# Designing a minibinder against a DUF4258 domain-containing protein

The target is a DUF4258 domain-containing protein from Rhodothermales.

Target sequence: MTAARPTLTVDRVHYPKASGRYRMSKHAEQQMYARSLSGTEVRRGLRFGRVVFARGAAHFVLGRNEVDRYEAVRPGDNGLQLVVSALSDGTIVTLYRNREDLPRA

Starting minibinder: NKEEREETEYFPAIAEKEDGNLAEVSVMVSIEYDKKGNKTSVFVMVSIGDEVFIHARELPKMSEEDVKEVVKEAISDAINQ

Backbone model:
């Protein structure tokens, strides 16, 4: 029997910078709807985002460098930030897309 | 040069909790495809009341049954907390 609460389980093989089970806060869910963010963008952020630690949280950032570096990271992902409470067994606290300087095709 | 495809669907579902009461949940399913058209990941978010539950799976080639199983697991976990 798994834990009582469903979570996103990430592993070190596919997610080099995050591990364990992740939850989604209600606030983060509301931001996904408000900003038209998909679940697969969340996954790509956790997998390919560069990590910056600030204000007691980890920030997974997809920018132009990540779009250029990783085939799986899409041009529309540019500007994505996921704020998680921890790199291990964290909660996705919020997320947003900063649309400055998006690459053009 | 990257060829990408992603689908996101939202739908309500009615599920029966262990106590016998019915609950309406909101479900979001995001599916990612590779260049050959294979499903390679699924992300499911289920909202019930003030709580949000997520499930995901990655496989090189997911079937429709694999996707349905993830959705079913996500809904089941949300209603049986």
């Amino acid at each position: 029997m798994t834990a009582a609460r469903p979570t996103l389980t990430v592993d070190r093989v596919h997610y080099p910078k995050a591990s364990g089970r992740y939850r989604m806060s209600k606030h983060a869910e509301q931001q996904m709807y408000a900003r038209s963010l998909s679940g697969t963008e969340v996954r790509r952020g956790l997998r390919f985002g560069r990590v910056v630690f600030a204000r007691g949280a980890a920030h997974f950032v997809l920018g132009r460098n990540e779009v250029d570096r990783y085939e799986a990271v899409r041009p529309g992902d540019n500007g994505l930030q996921l704020v998680v409470s921890a790199l291990s067994d964290g909660t996705i606290v919020t997320l947003y897309r900063n649309r400055e300087d998006l690459p053009r095709a | 040069n990257k060829e990408e495809r992603e689908e996101t669907e939202y739908f309500p579902a009615i599920a029966e909790k262990e106590d016998g009461n019915l609950a309406e949940v909101s479900v979001m399913v995001s599916i990612e495809y590779d260049k050959k058209g294979n499903k390679t990941s699924v992300f499911v978010m289920v909202s019930i009341g003030d709580e949000v539950f997520i499930h995901a799976r990655e496989l090189p080639k997911m079937s429709e049954e694999d996707v349905k199983e993830v959705v079913k697991e996500a809904i089941s976990d949300a209603i049986n907390q």

All structures and binding outcomes here are computational predictions, and none has been measured.

Step 1. Grafting Y10I and H55E onto the starting design is predicted to loosen its grip on the target. The mutations remove an aromatic ring from the binder's first strand and add an acid to its fourth. Neither version settles into a reliable position on the target, so contacts cannot explain the difference. The starting design remains the current lead.

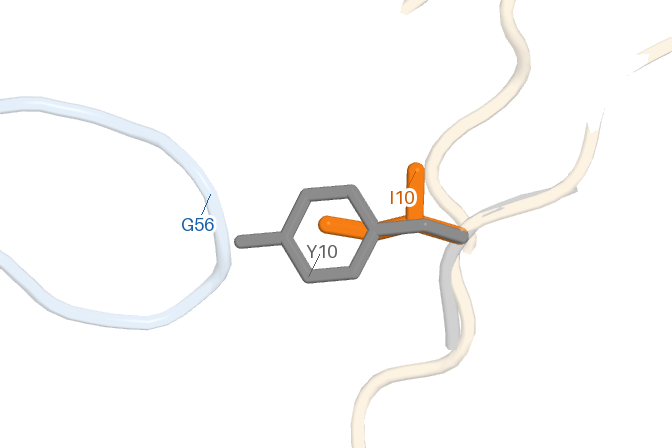
Y10I near target Gly56, with the old side chain in gray, the new one in orange and the target in blue. In every panel, a dashed line is a polar contact in that particular model; the discussion ignores those that don't recur across predictions.

Step 2. If we introduce V42I, what we see in the model is tighter binding. The binder now has a credible docking position, in which the backbone of Ile42, on its third strand, hydrogen bonds to target Arg43. Valine has the same backbone, so the extra carbon probably helps indirectly, perhaps by filling out the binder's core. This becomes the current lead.

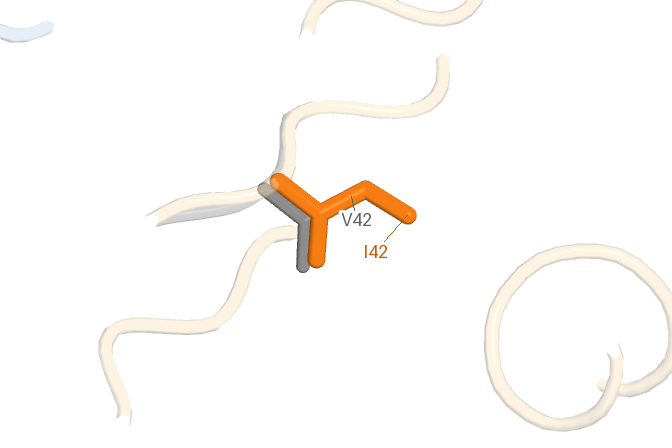
V42I, with no target residue close enough to be drawn.

Step 3. Predicted binding after M28W and I42K is much weaker. In the current lead, Met28 on the binder's second strand rests against target Met32 and Tyr33, while the variant has no dependable placement. A bulky tryptophan may not fit there, or lysine may disrupt a hydrophobic site at position 42. The step cannot separate the two.

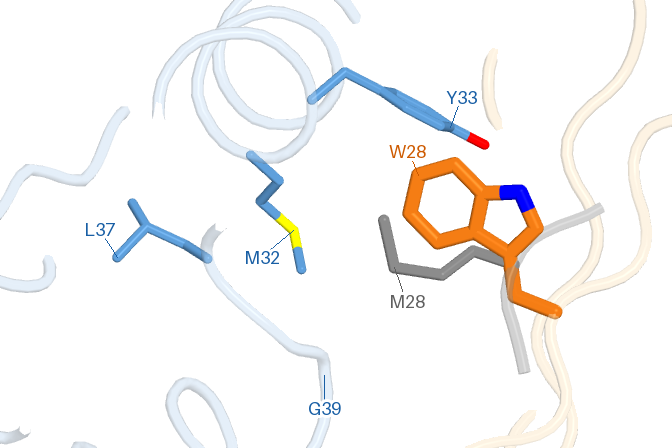
M28W beside target Met32, Tyr33, Leu37 and Gly39.

Step 4. Under S41G, H55L and A56T, modelled binding to the target is far better, and the binder shifts position. On its fourth strand, His55 only grazed target Ala4, whereas Leu55 lies against target Arg21. Ala56 brushed target Leu8 and Arg43; Thr56 presses against Arg43 and hydrogen bonds to the backbone of Gly20 through both its own backbone and its side chain. On the third strand, Gly41 gives up serine's hydrogen bond to target Arg43.

Elsewhere, binder Lys2 leaves target Glu71 and Val73, binder Glu32 forms a salt bridge with Arg43 and meets Arg44, and binder Arg5 gains a backbone hydrogen bond to Arg74. Better pairing with the target's strand edge is a plausible cause, though no single mutation can take the credit. All three enter the current lead.

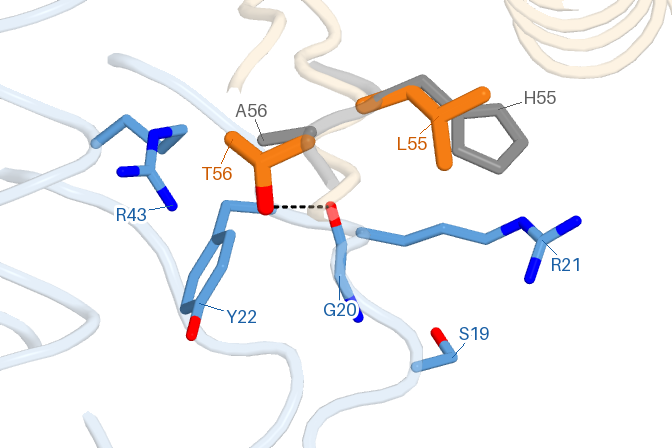
A56T and H55L beside target Ser19, Gly20, Arg21, Tyr22 and Arg43.

Step 5. Grafting E32F onto the current lead is expected to loosen its grip severely. Glu32, on the binder's second strand, touches target Thr40 and forms salt bridges with Arg43 and Arg44. With phenylalanine, the model no longer finds a convincing complex. This positively charged patch appears to need an acid more than a hydrophobic ring.

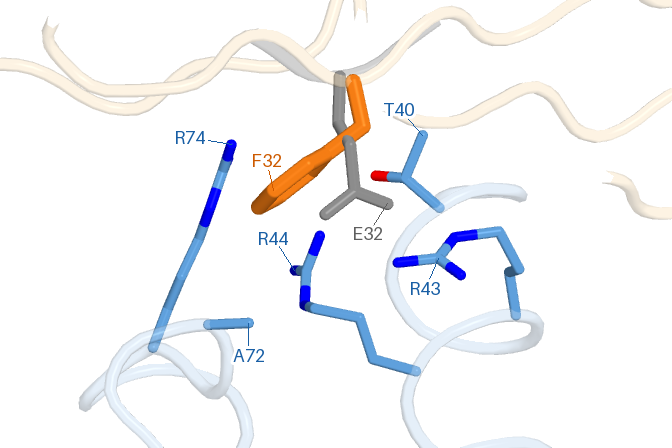
E32F among target Thr40, Arg43, Arg44 and Arg74.

Step 6. With I48V and L59A, we see tighter predicted binding. Both mutations shrink hydrophobic side chains, on the binder's third and fourth strands respectively. Neither position keeps a consistent contact with the target before or after, so the contacts leave the gain unexplained. Both are carried into the current lead.

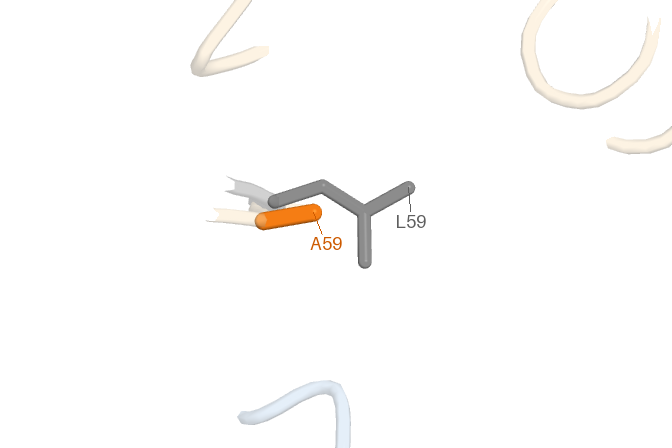
L59A, with no target residue near enough to show.

Step 7. Computed binding after E6I, I42V and I54V is much weaker, and the docking becomes uncertain. Glu6, on the binder's first strand, had hydrogen bonded to target Ser38 and Thr40 and formed a salt bridge with Arg74, which isoleucine's side chain cannot do. Binder Ile54 had paired backbones with target Tyr22 and nestled against Tyr22 and Met24, where valine offers less surface. I42V also undoes step 2, so any of the three could be responsible.

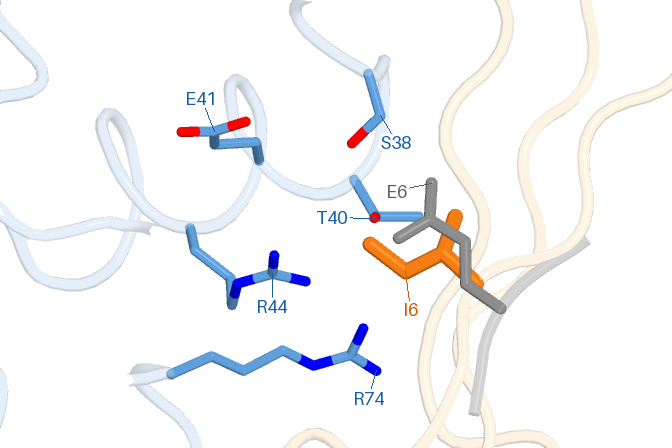
E6I near target Ser38, Thr40, Arg44 and Arg74.

Step 8. Under D50W, F53W and L55T, predicted binding is far worse. Loop position 50 only skims target Lys26 either way, and Trp53 lies against target Arg23 as phenylalanine did. The clearest local change is that Thr55 loses leucine's contact with target Arg21 and merely grazes Gly20. Binder Phe43 also parts from target Arg43, and binder Arg57 loses its hydrogen bond to Ser19. A longer nonpolar side chain may suit Arg21's aliphatic stem better, but L55T is not tested alone.

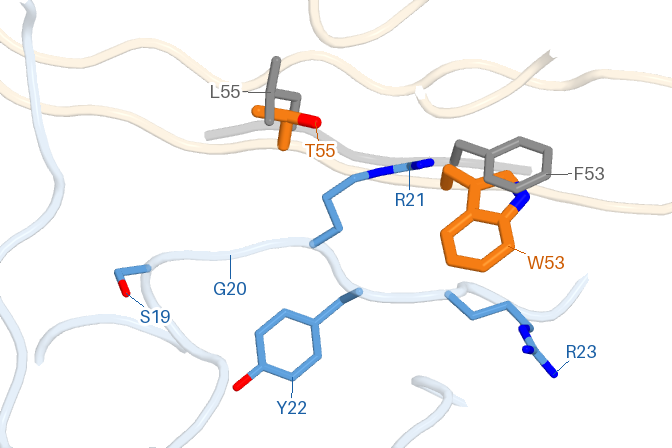
F53W and L55T along target Gly20, Arg21, Tyr22 and Arg23.

Step 9. Grafting I42E onto the current lead sharply loosens its modelled grip and leaves no reliable docking. Binder Ile42 makes only glancing contact with target Arg43, so little is lost directly. Lysine here also featured in a much weaker prediction, which suggests that this side chain supports the binder's own fold and tolerates charge poorly.

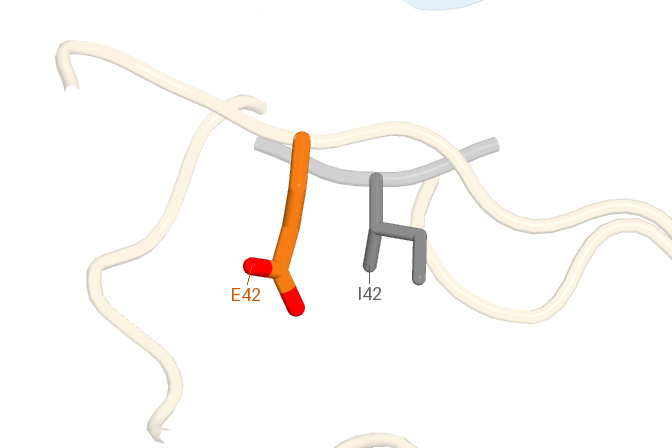
I42E, with no target residue within drawing range.

Step 10. If we introduce E58D, the prediction is looser binding. Glu58, on the binder's fourth strand, forms salt bridges with target Arg43 and Arg47, while Asp58 keeps only the one to Arg47. Binder Glu32 gains a bridge to target Arg74, but binder Val52 and Asp77 lose their close fit with Glu29 and Arg21, respectively. The charge is unchanged, so glutamate's extra reach seems to matter.

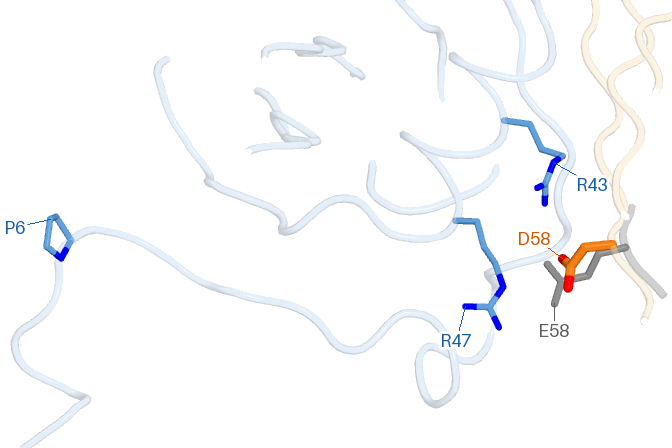
E58D near target Pro6, Arg43 and Arg47.

Step 11. Binding after M28L is predicted to be weaker. Binder Met28 now only brushes target Met32 and Gly39. Leu28 settles against target Tyr33, but binder Tyr10 loses its own contact with that ring. The branched leucine may simply displace a useful neighbor.

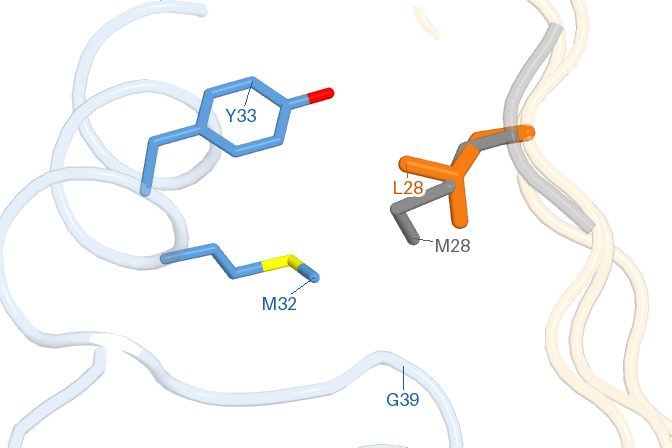
M28L beside target Met32, Tyr33 and Gly39.

Step 12. Under S30N, computed binding is worse. Ser30, on the binder's second strand, sits against target Gly39. Asn30 keeps that contact and adds hydrogen bonds to the side chain and backbone of target Thr40, while binder Arg5 loses its backbone bond to Arg74. The larger residue may crowd a close approach, and new hydrogen bonds do not guarantee a better prediction.

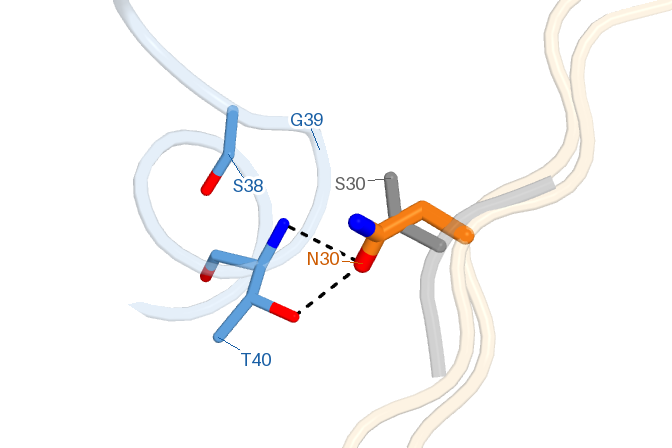
S30N beside target Ser38, Gly39 and Thr40.

Step 13. Grafting E6V, Y33W and F53L onto the current lead greatly loosens its predicted grip and moves the binder. Val6 still touches target Thr40 but lacks glutamate's hydrogen bonds and salt bridge. Trp33, on the second strand, loses tyrosine's faint contact with target Arg74, and Leu53 leaves target Arg23 to graze Tyr22. Binder Arg5 and Arg57 also lose their hydrogen bonds. The losses at positions 6 and 53 are both plausible causes.

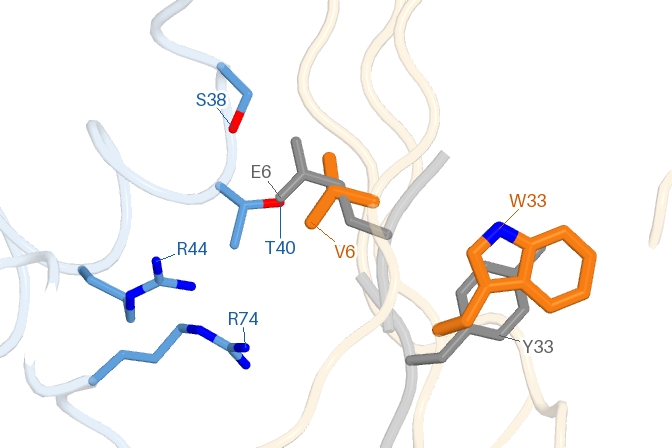
E6V and Y33W near target Ser38, Thr40, Arg44 and Arg74.

Step 14. With E6N, T56H and D77E, the model shows much looser binding and no trustworthy complex. Asn6 lacks the charge that paired with target Arg74, and His56 replaces the small threonine fitted between target Gly20 and Arg43. Glu77 lengthens an acid on the binder's helix that had formed a salt bridge with target Arg21. Each disturbs an existing contact, so the blame cannot be assigned.

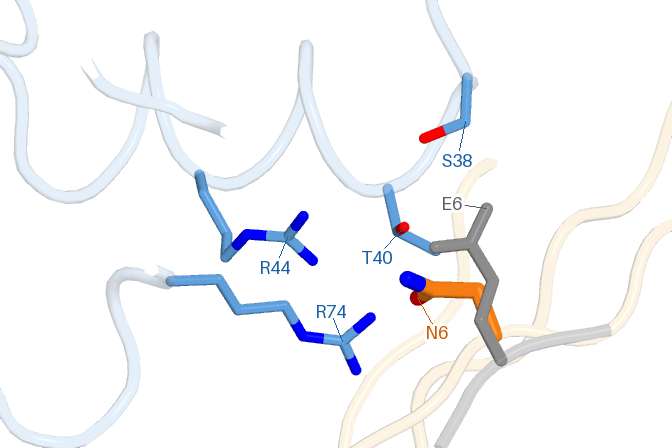
E6N near target Ser38, Thr40, Arg44 and Arg74.

Step 15. Modelled binding after R57E is weaker. Arg57, on the binder's fourth strand, sits near target Arg5 and Arg21, so reversing its charge might seem helpful. But it also hydrogen bonds to the backbone of target Ser19, while Glu57 forms no salt bridge and only skims Ala18 and Arg43. That hydrogen bond may be worth more than the repulsion costs.

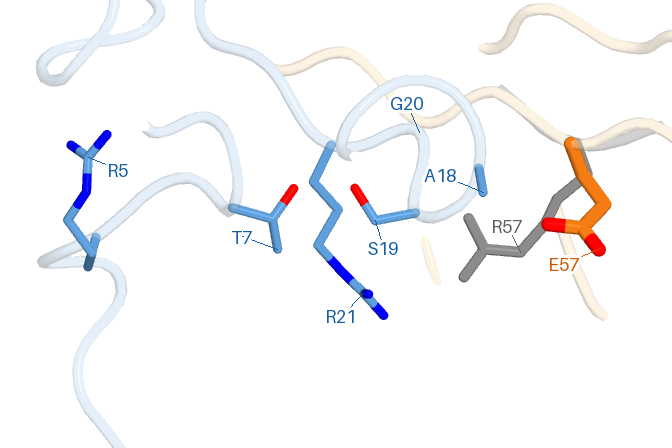
R57E near target Arg5, Ala18, Ser19 and Arg21.

Step 16. Under F53W and T56S, expected binding is far worse. Trp53 again keeps the contact with target Arg23. Ser56 preserves the backbone pairing with target Gly20 but loses threonine's side-chain hydrogen bond and its contact with Arg43. Binder Arg57 lets go of target Ser19, although binder Glu32 gains a salt bridge to Arg74. Threonine's methyl may hold its hydroxyl in place, but F53W also appeared in step 8 and could contribute.

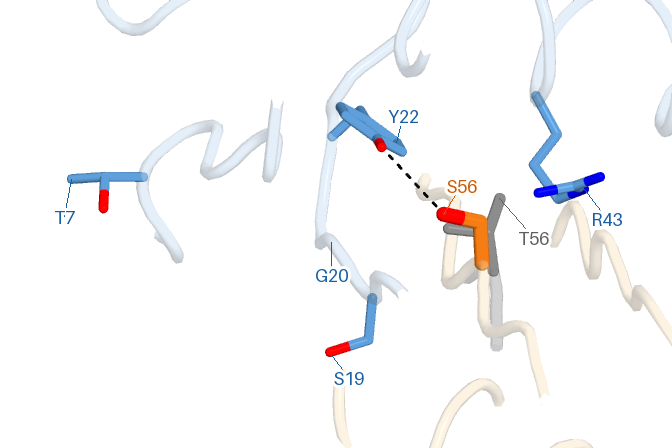
T56S among target Ser19, Gly20, Tyr22 and Arg43.

Step 17. Grafting N1W and I54W onto the current lead is predicted to loosen its grip drastically, leaving its placement unresolved. The binder's terminal Asn1 had no lasting target contact, while Ile54 fitted against target Tyr22 and Met24. Crowding by tryptophan at this paired strand is the likelier explanation, though it is not isolated.

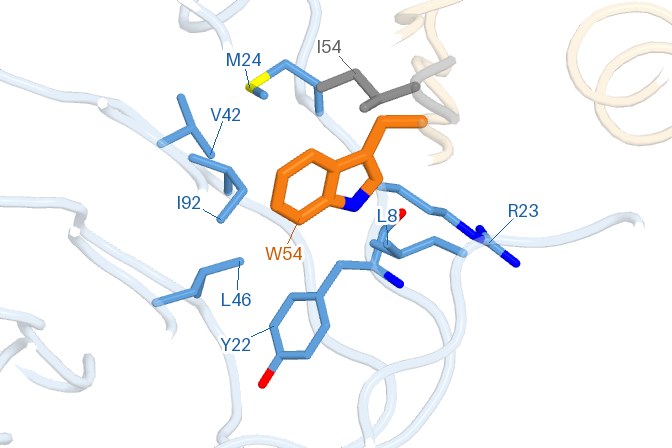
I54W among target Tyr22, Met24, Val42, Leu46 and Ile92.

Step 18. If we introduce F43Q, we see far looser binding in the model, with no stable docking. Phe43, on the binder's third strand, lies across target Met32, Gly39, Val42 and Arg43. This largely nonpolar helical surface probably needs the broad hydrophobic face that glutamine lacks.

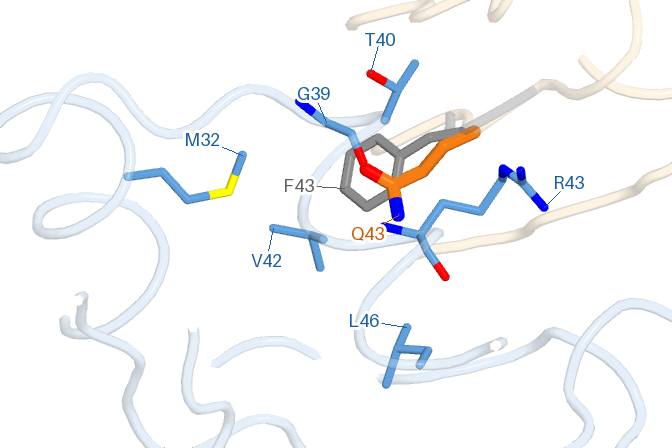
F43Q facing target Met32, Gly39, Val42 and Arg43.

Step 19. Predicted binding after F43Y and E73D is much weaker, again without a convincing complex. Tyrosine keeps the ring but brings a hydroxyl to the same nonpolar patch. On the binder's helix, Asp73 shortens the glutamate that formed a salt bridge with target Arg21. Either an awkwardly buried hydroxyl or lost reach could account for the result.

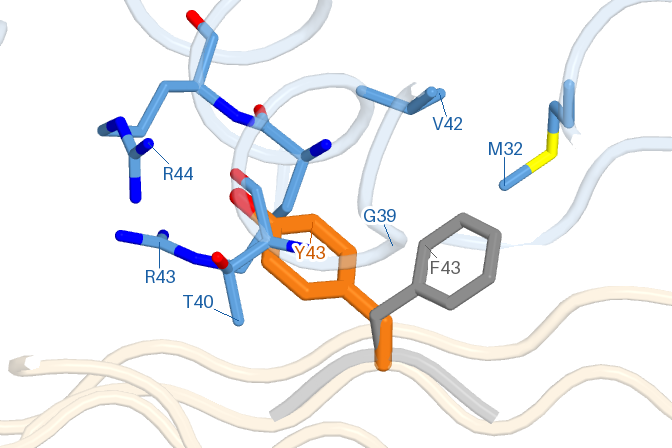
F43Y facing target Met32, Gly39, Val42 and Arg43.

The best design overall is the lead from step 6, which carries S41G, V42I, I48V, H55L, A56T and L59A. It is predicted to bind far better than the starting design, with a confidently modelled interface.

Final sequence: NKEEREETEYFPAIAEKEDGNLAEVSVMVSIEYDKKGNKTGIFVMVSVGDEVFILTREAPKMSEEDVKEVVKEAISDAINQ

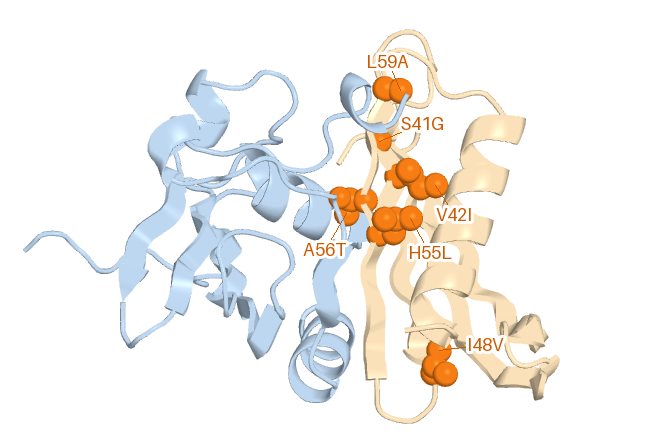
The final complex, with the target in pale blue, the binder in pale orange and side chains that differ from the start as orange spheres.

For this target, the predictions favor a binder strand that pairs with the exposed strand edge, with Val52, Ile54 and Thr56 bonding to the backbones of target Met24, Tyr22 and Gly20. Between them, Phe53 and Leu55 lie against target Arg23 and Arg21, and Arg57 follows with its bond to Ser19. Next to this strand, the target's helical patch around Met32 and Val42 favors the hydrophobic ring of binder Phe43, with a small Ser30 against Gly39 and Tyr10 against Tyr33.

Around that center, the predictions favor acids long enough to reach the target's arginines: Glu32 for Arg43 and Arg44, and Glu58 for Arg43 and Arg47. Binder Glu6 likewise meets Arg74, Glu51 meets Arg23, and Glu73 and Asp77 meet Arg21, though none of these is tested alone.

Single mutations argue against removing the acid at binder position 32, shortening it at 58, or placing one at 42 or 57. They also disfavor glutamine at 43, leucine at 28 and asparagine at 30. Added tryptophans look unpromising too, although they only ever appear alongside other mutations.